The surface that this nanobody covered on its target, a bacterial orphan protein, took in one face of a helix near the C-terminus, a short helical stretch near the N-terminus and the loops around them. It offered a mix of hydrophobic side chains, exposed backbone and charged groups.

Target sequence: MQIKLPLAEEKKLTVLSRIEPGCLGPEGIKHVAAFCEFAQKQLSSLDSDFVHWQLSPRHDKNQAEMQYQLSNKTLSYQQAERYLALFDQSLDTFESHLHEQLAQLIDQYLGQ

Starting nanobody: EVQLVESGGGLVQAGGSLRLSCVASGIDISNNFLAWYRQPPGNERDWVATIGPSYSRYADSVKGRFTVSRDNAKNTLYLQMNSLEPEDTATYYCWDAAYQIWGQGTLVTVSS

All structures and binding effects described here came from computation, and none was measured.

The first variant combined Y55I in CDR2 with A97I in CDR3. The binder's Y55 had rested against the target's helical H99, A103 and I106, and its A97 against the target's G22. The variant was predicted to bind far less strongly than the starting sequence, which remained the working design. No reliable pose emerged. Losing the ring or crowding the glycine could each have been responsible.

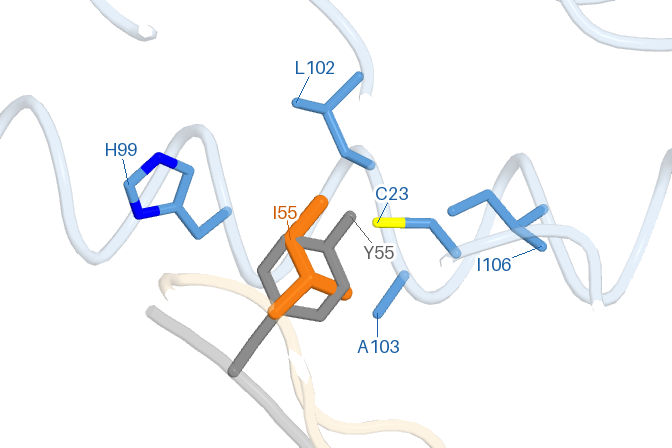
Y55I near the target's H99, A103 and I106, with the old side chain in gray, the new one in orange and target residues in blue. Only one of the repeated predictions is pictured each time, with dashes for its possible hydrogen bonds; the description keeps to bonds found in a majority of the models.

R57K and A97K came next. The binder's R57, in CDR2, had formed a salt bridge with the target's D107, hydrogen-bonded to its Q112 and C23 backbone, and lain across its A103 and I106. The binder's A97 had touched the target's G22. What the pair did, basically, was reduce predicted binding sharply, leaving the pose uncertain. Lysine kept arginine's charge but lacked its broad hydrogen-bonding head, although the larger side chain at position 97 might equally have been at fault.

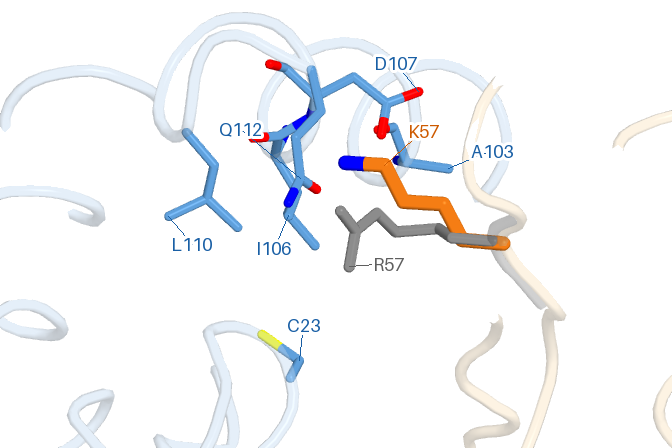
R57K, with the variant laid onto the earlier pose, near the target's C23, D107 and Q112.

P53Y replaced a CDR2 proline that had only grazed the target's loop residue E65. This variant was expected to bind far less avidly than the working design and could not be placed with confidence. So slight an original contact did not explain the loss. Tyrosine may have been too bulky, or the loop may have depended on proline's rigidity.

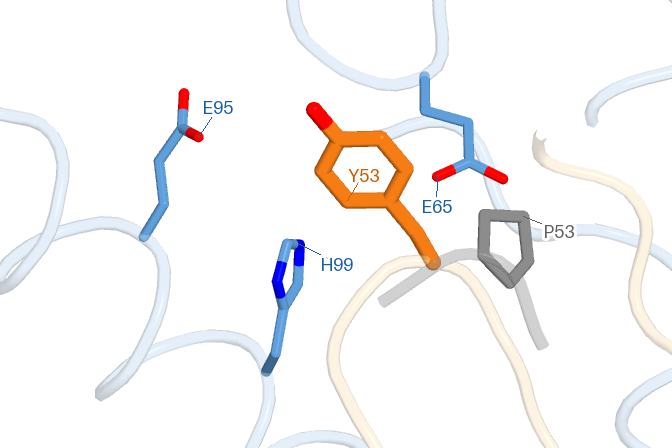
P53Y beside the target's E65, E95 and H99.

Y55T put a small polar residue in place of the ring that lay on the target's H99, A103 and I106. The bottom line was much poorer predicted binding, with no dependable pose. Since this edit stood alone, it showed that position 55 mattered in itself. Threonine retained a hydroxyl but probably could not cover the same stretch of helix.

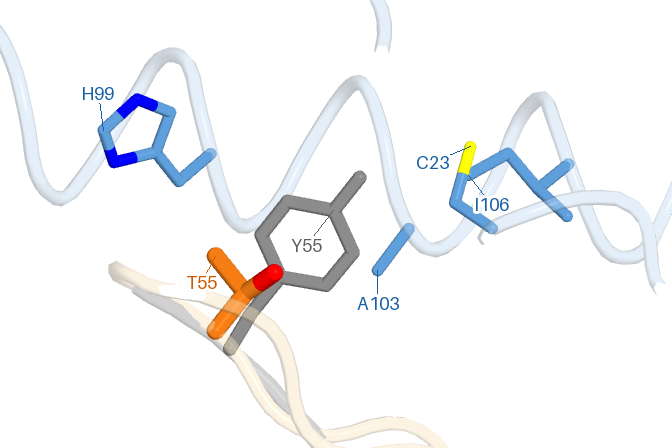
Y55T beside the target's H99, A103 and I106.

R57M was paired with W95A. The binder's R57 had bridged to the target's D107, while its W95, in CDR3, had covered the target's G22, G25 and P26. In the prediction, the pair seemed to hurt binding badly, and no convincing complex formed. A charge and a large aromatic surface had gone together, so their shares of the loss could not be separated.

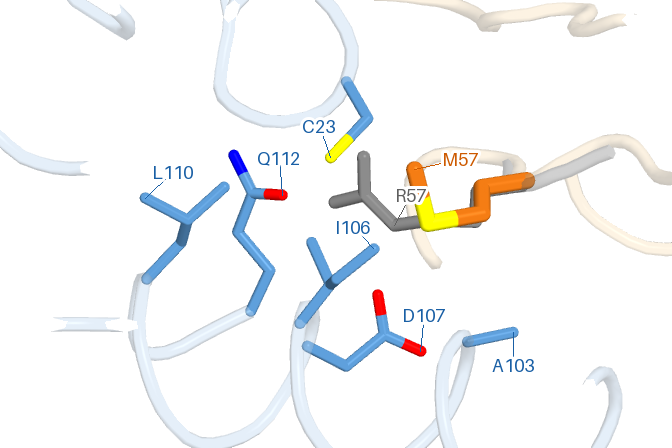
R57M, with the variant laid onto the earlier pose, near the target's A103, I106 and D107.

F33W enlarged a CDR1 ring that had leaned on the target's E20 and C23. Under this edit, computed binding was better, and the variant became the working design. W33 kept both contacts and added a hydrogen bond to the target's E65. Elsewhere, the binder's Q100 gained a hydrogen bond to the target's P26 backbone, and its Y55 lost touch with the target's I106. Tryptophan probably suited this acidic edge because it supplied an NH donor that phenylalanine lacked while preserving the packing.

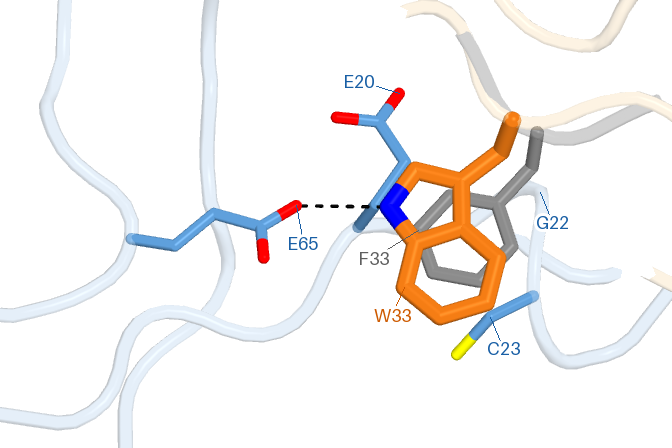
F33W among the target's E20, C23 and E65.

W95Q exchanged the indole lying over the target's G22, G25 and P26 for a flexible amide. The variant was modelled as binding far less strongly than the working design, and its pose was unresolved. Glycines leave the backbone exposed and proline packs well against aromatic rings, so this patch probably needed a broad, flat partner.

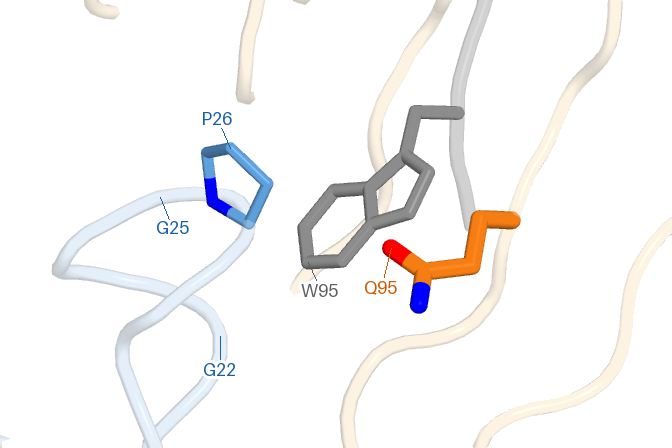
W95Q at the target's G22, G25 and P26.

P53L altered the proline that, in the working design, now sat against the target's E65. Its basic effect was to reduce predicted binding. Leucine still touched E65, so the contacts did not account for the decline. Proline's restraint on the CDR2 backbone may have mattered more than anything its side chain touched.

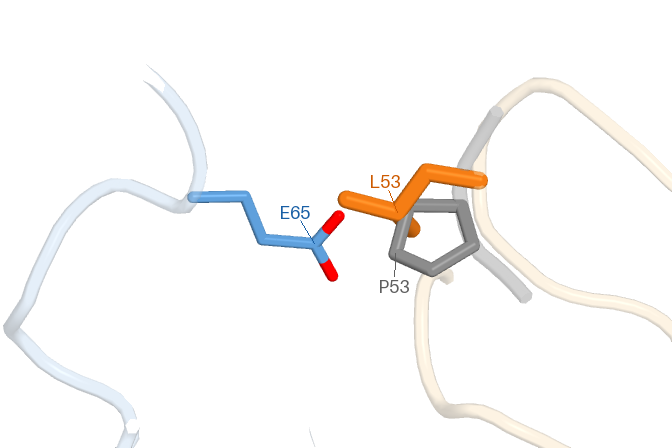
P53L next to the target's E65.

R57S shortened the side chain that reached the target's D107 and C23 backbone across A103 and I106. The variant was predicted to bind far less avidly than the working design, and no trustworthy pose was found. Serine could donate a hydrogen bond, but it had no charge and was presumably too short to span these partners.

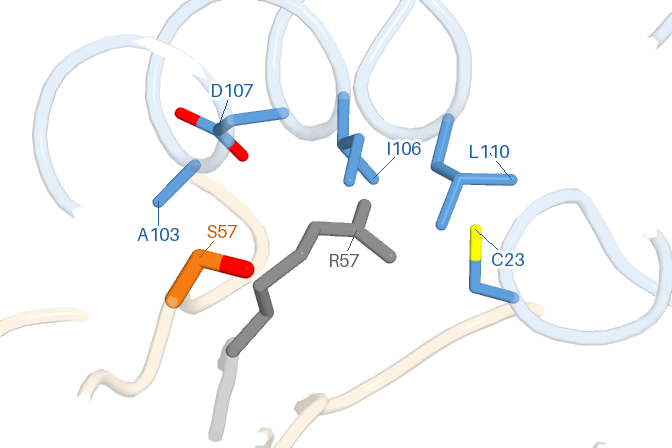
R57S near the target's C23, A103, I106 and D107.

P53R placed a long, positive side chain where proline had met the target's E65. The upshot was much poorer computed binding. R53 formed a salt bridge with the target's E95, and the binder's Y99 met the target's K61. However, the binder's W33 lost the target's E20, and its R57 and Q100 lost their hydrogen bonds to the target's backbone at C23 and P26. The new charge pair apparently came at the cost of the wider fit.

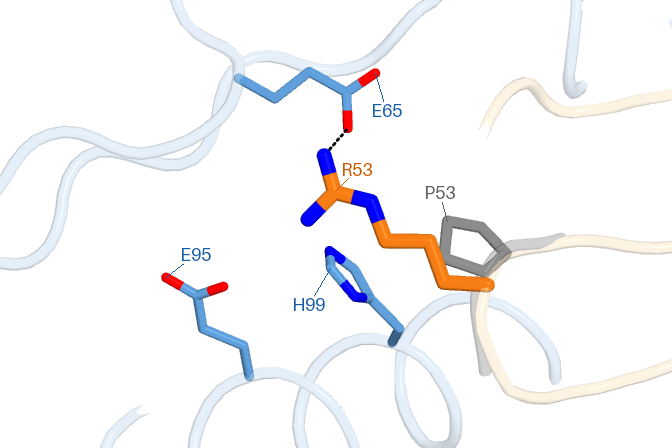
P53R, with the old binder laid onto the new pose, near the target's E65, E95 and H99.

A98D introduced an acid in CDR3, where alanine had scarcely reached the target's K61. The edit seemed to help predicted binding, and it joined F33W in the working design. D98 formed a salt bridge with K61. That attraction probably outweighed both the nearby negative charge of the target's E20 and the loss of the hydrogen bond from the binder's Q100 to the target's P26.

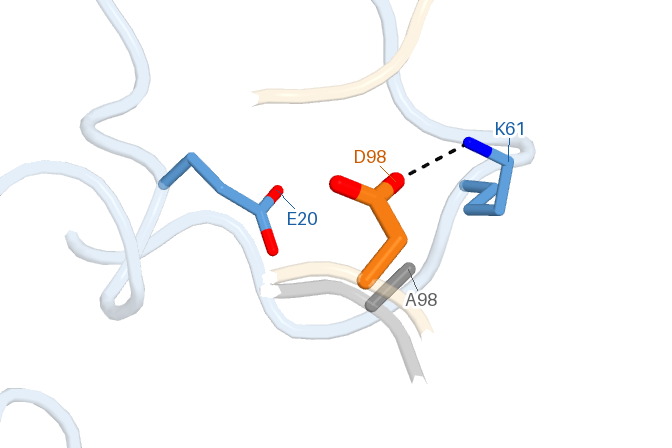
A98D with the target's E20 and K61.

R57K was then made alone, replacing the arginine that engaged the target's C23, A103, I106, D107 and Q112. Under this edit, modelled binding was far worse, with no credible pose. Positive charge was evidently insufficient. Arginine's flat guanidinium group, able to donate hydrogen bonds in several directions, probably did work that a single amine could not.

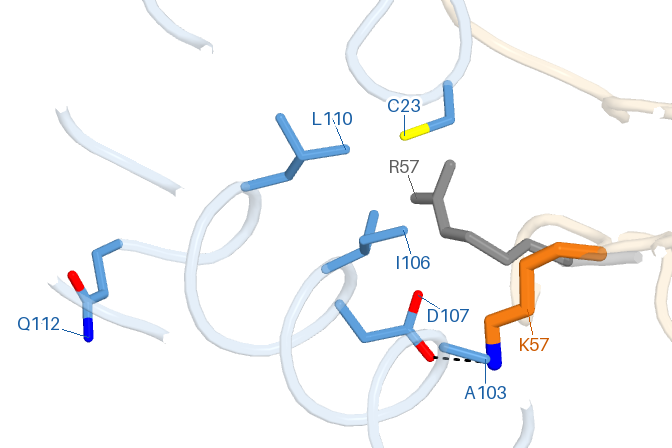
R57K near the target's C23, I106, D107 and Q112.

Y55D swapped the ring resting on the target's H99 and A103 for a short carboxylate. The variant was computed to bind far less strongly than the working design, and its placement was uncertain. Aspartate likely gave up the packing while bringing a charge onto a largely nonpolar patch, where shedding water would be costly.

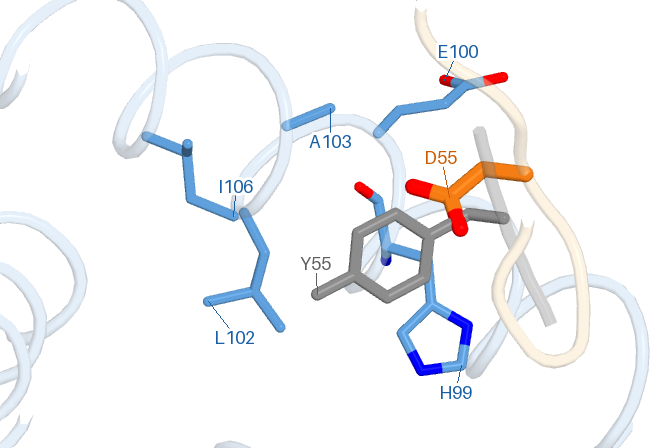
Y55D near the target's H99, E100, L102 and A103.

R57F put an aromatic ring in place of the arginine bonded to the target's D107, Q112 and C23 backbone. What it did, in essence, was cut predicted binding heavily. F57 touched the target's C23, A103 and I106 but made none of those polar bonds. The binder's W33 gained packing against the target's E65, its W47 moved from the target's Q112 to L110, and its D60 lay near the like-charged D107 of the target. Hydrophobic contact apparently could not make up for leaving that acid without its arginine.

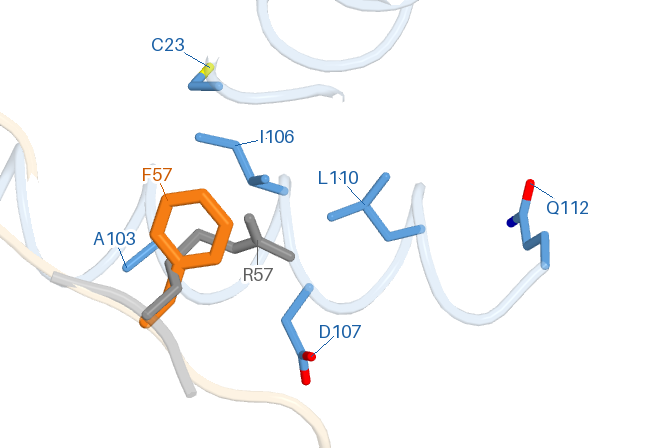
R57F among the target's C23, A103, I106 and D107.

Y55F and A97G trimmed two binder residues, the tyrosine on the target's H99 and A103 and the alanine on its G22. The variant was expected to bind more avidly than the working design, and both edits were carried forward. F55 now covered the target's L102 and I106 as well, while G97 hardly brushed G22. The binder's S54 gained a hydrogen bond to the target's E65, and its D98 settled against the target's E20. In exchange, the binder's P53 left the target's E65, its R57 lost the bond to the target's C23 backbone, and its K63 lost a salt bridge with the target's D107. Removing the hydroxyl may have seated the ring better, or glycine may have let CDR3 adjust, but neither edit was tested alone.

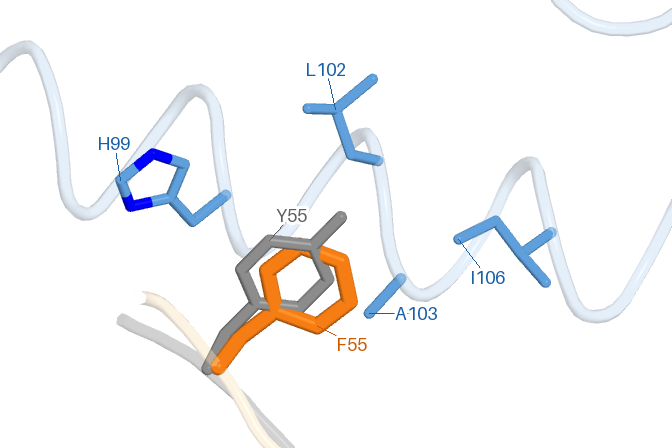
Y55F against the target's H99, L102, A103 and I106.

R57N substituted a short, neutral amide for the arginine that lay along the target's A103 and I106 and bonded to its D107 and Q112. The net result was much poorer predicted binding. N57 touched A103 and hydrogen-bonded to its backbone and to D107. The binder's K63 regained its bridge to that acid, but the binder's D60 also drew close to it. The binder's W47 and S54 lost their links to the target's Q112 and E65, respectively. Local hydrogen bonds seemed a poor substitute for arginine's combined reach, shape and charge.

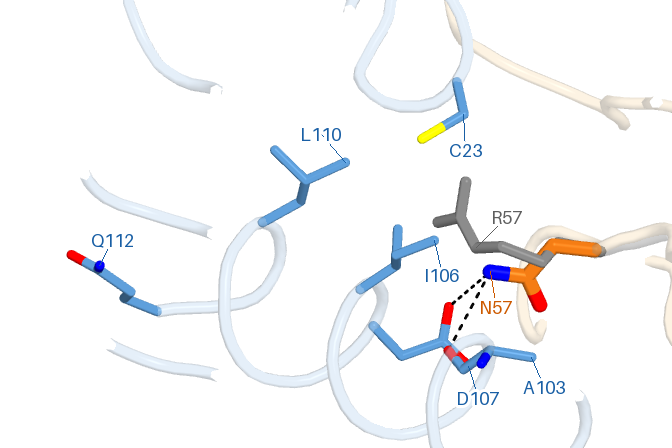
R57N near the target's A103, I106, D107 and Q112.

The best design overall carried F33W, Y55F, A97G and A98D. It was predicted to bind far better than the starting nanobody, and its interface was modelled with confidence.

Final sequence: EVQLVESGGGLVQAGGSLRLSCVASGIDISNNWLAWYRQPPGNERDWVATIGPSFSRYADSVKGRFTVSRDNAKNTLYLQMNSLEPEDTATYYCWDGDYQIWGQGTLVTVSS

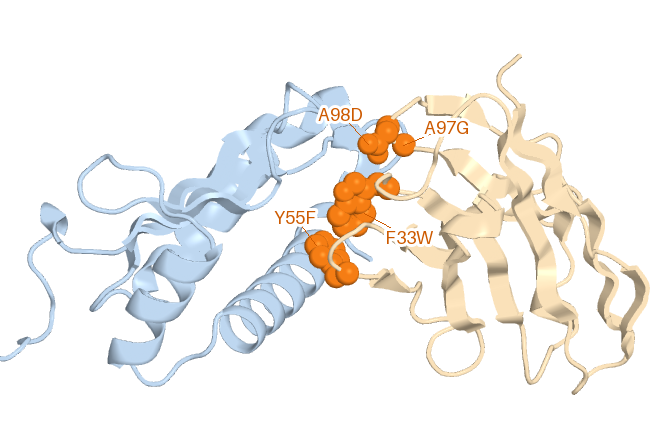
The whole final complex, with the target in pale blue, the binder in pale orange and side chains that differ from the start as orange spheres.

The predictions favored a binder anchored at positions 55, 57 and 95. Position 55 needed an aromatic ring against the target's H99, L102, A103 and I106. Position 57 needed arginine, which both lay along that helix and paired with the target's D107. Position 95 did best with tryptophan over the target's G22, G25 and P26, although no other ring was tried there. Around these anchors, the predictions rewarded tryptophan at binder position 33, donating to the target's E65, and aspartate at 98, facing the target's K61. The binder's framework added contacts that no edit probed, with Y37 and W102 on the target's P26 and W47 on its Q112.

The predictions argued against small or acidic residues at binder position 55, any tested replacement at 57 including lysine, removal of the ring at 95, and larger side chains in place of proline at 53. A small residue looked safest at 97, though that position was never changed alone. A new salt bridge was favored only where the surrounding interface stayed largely intact.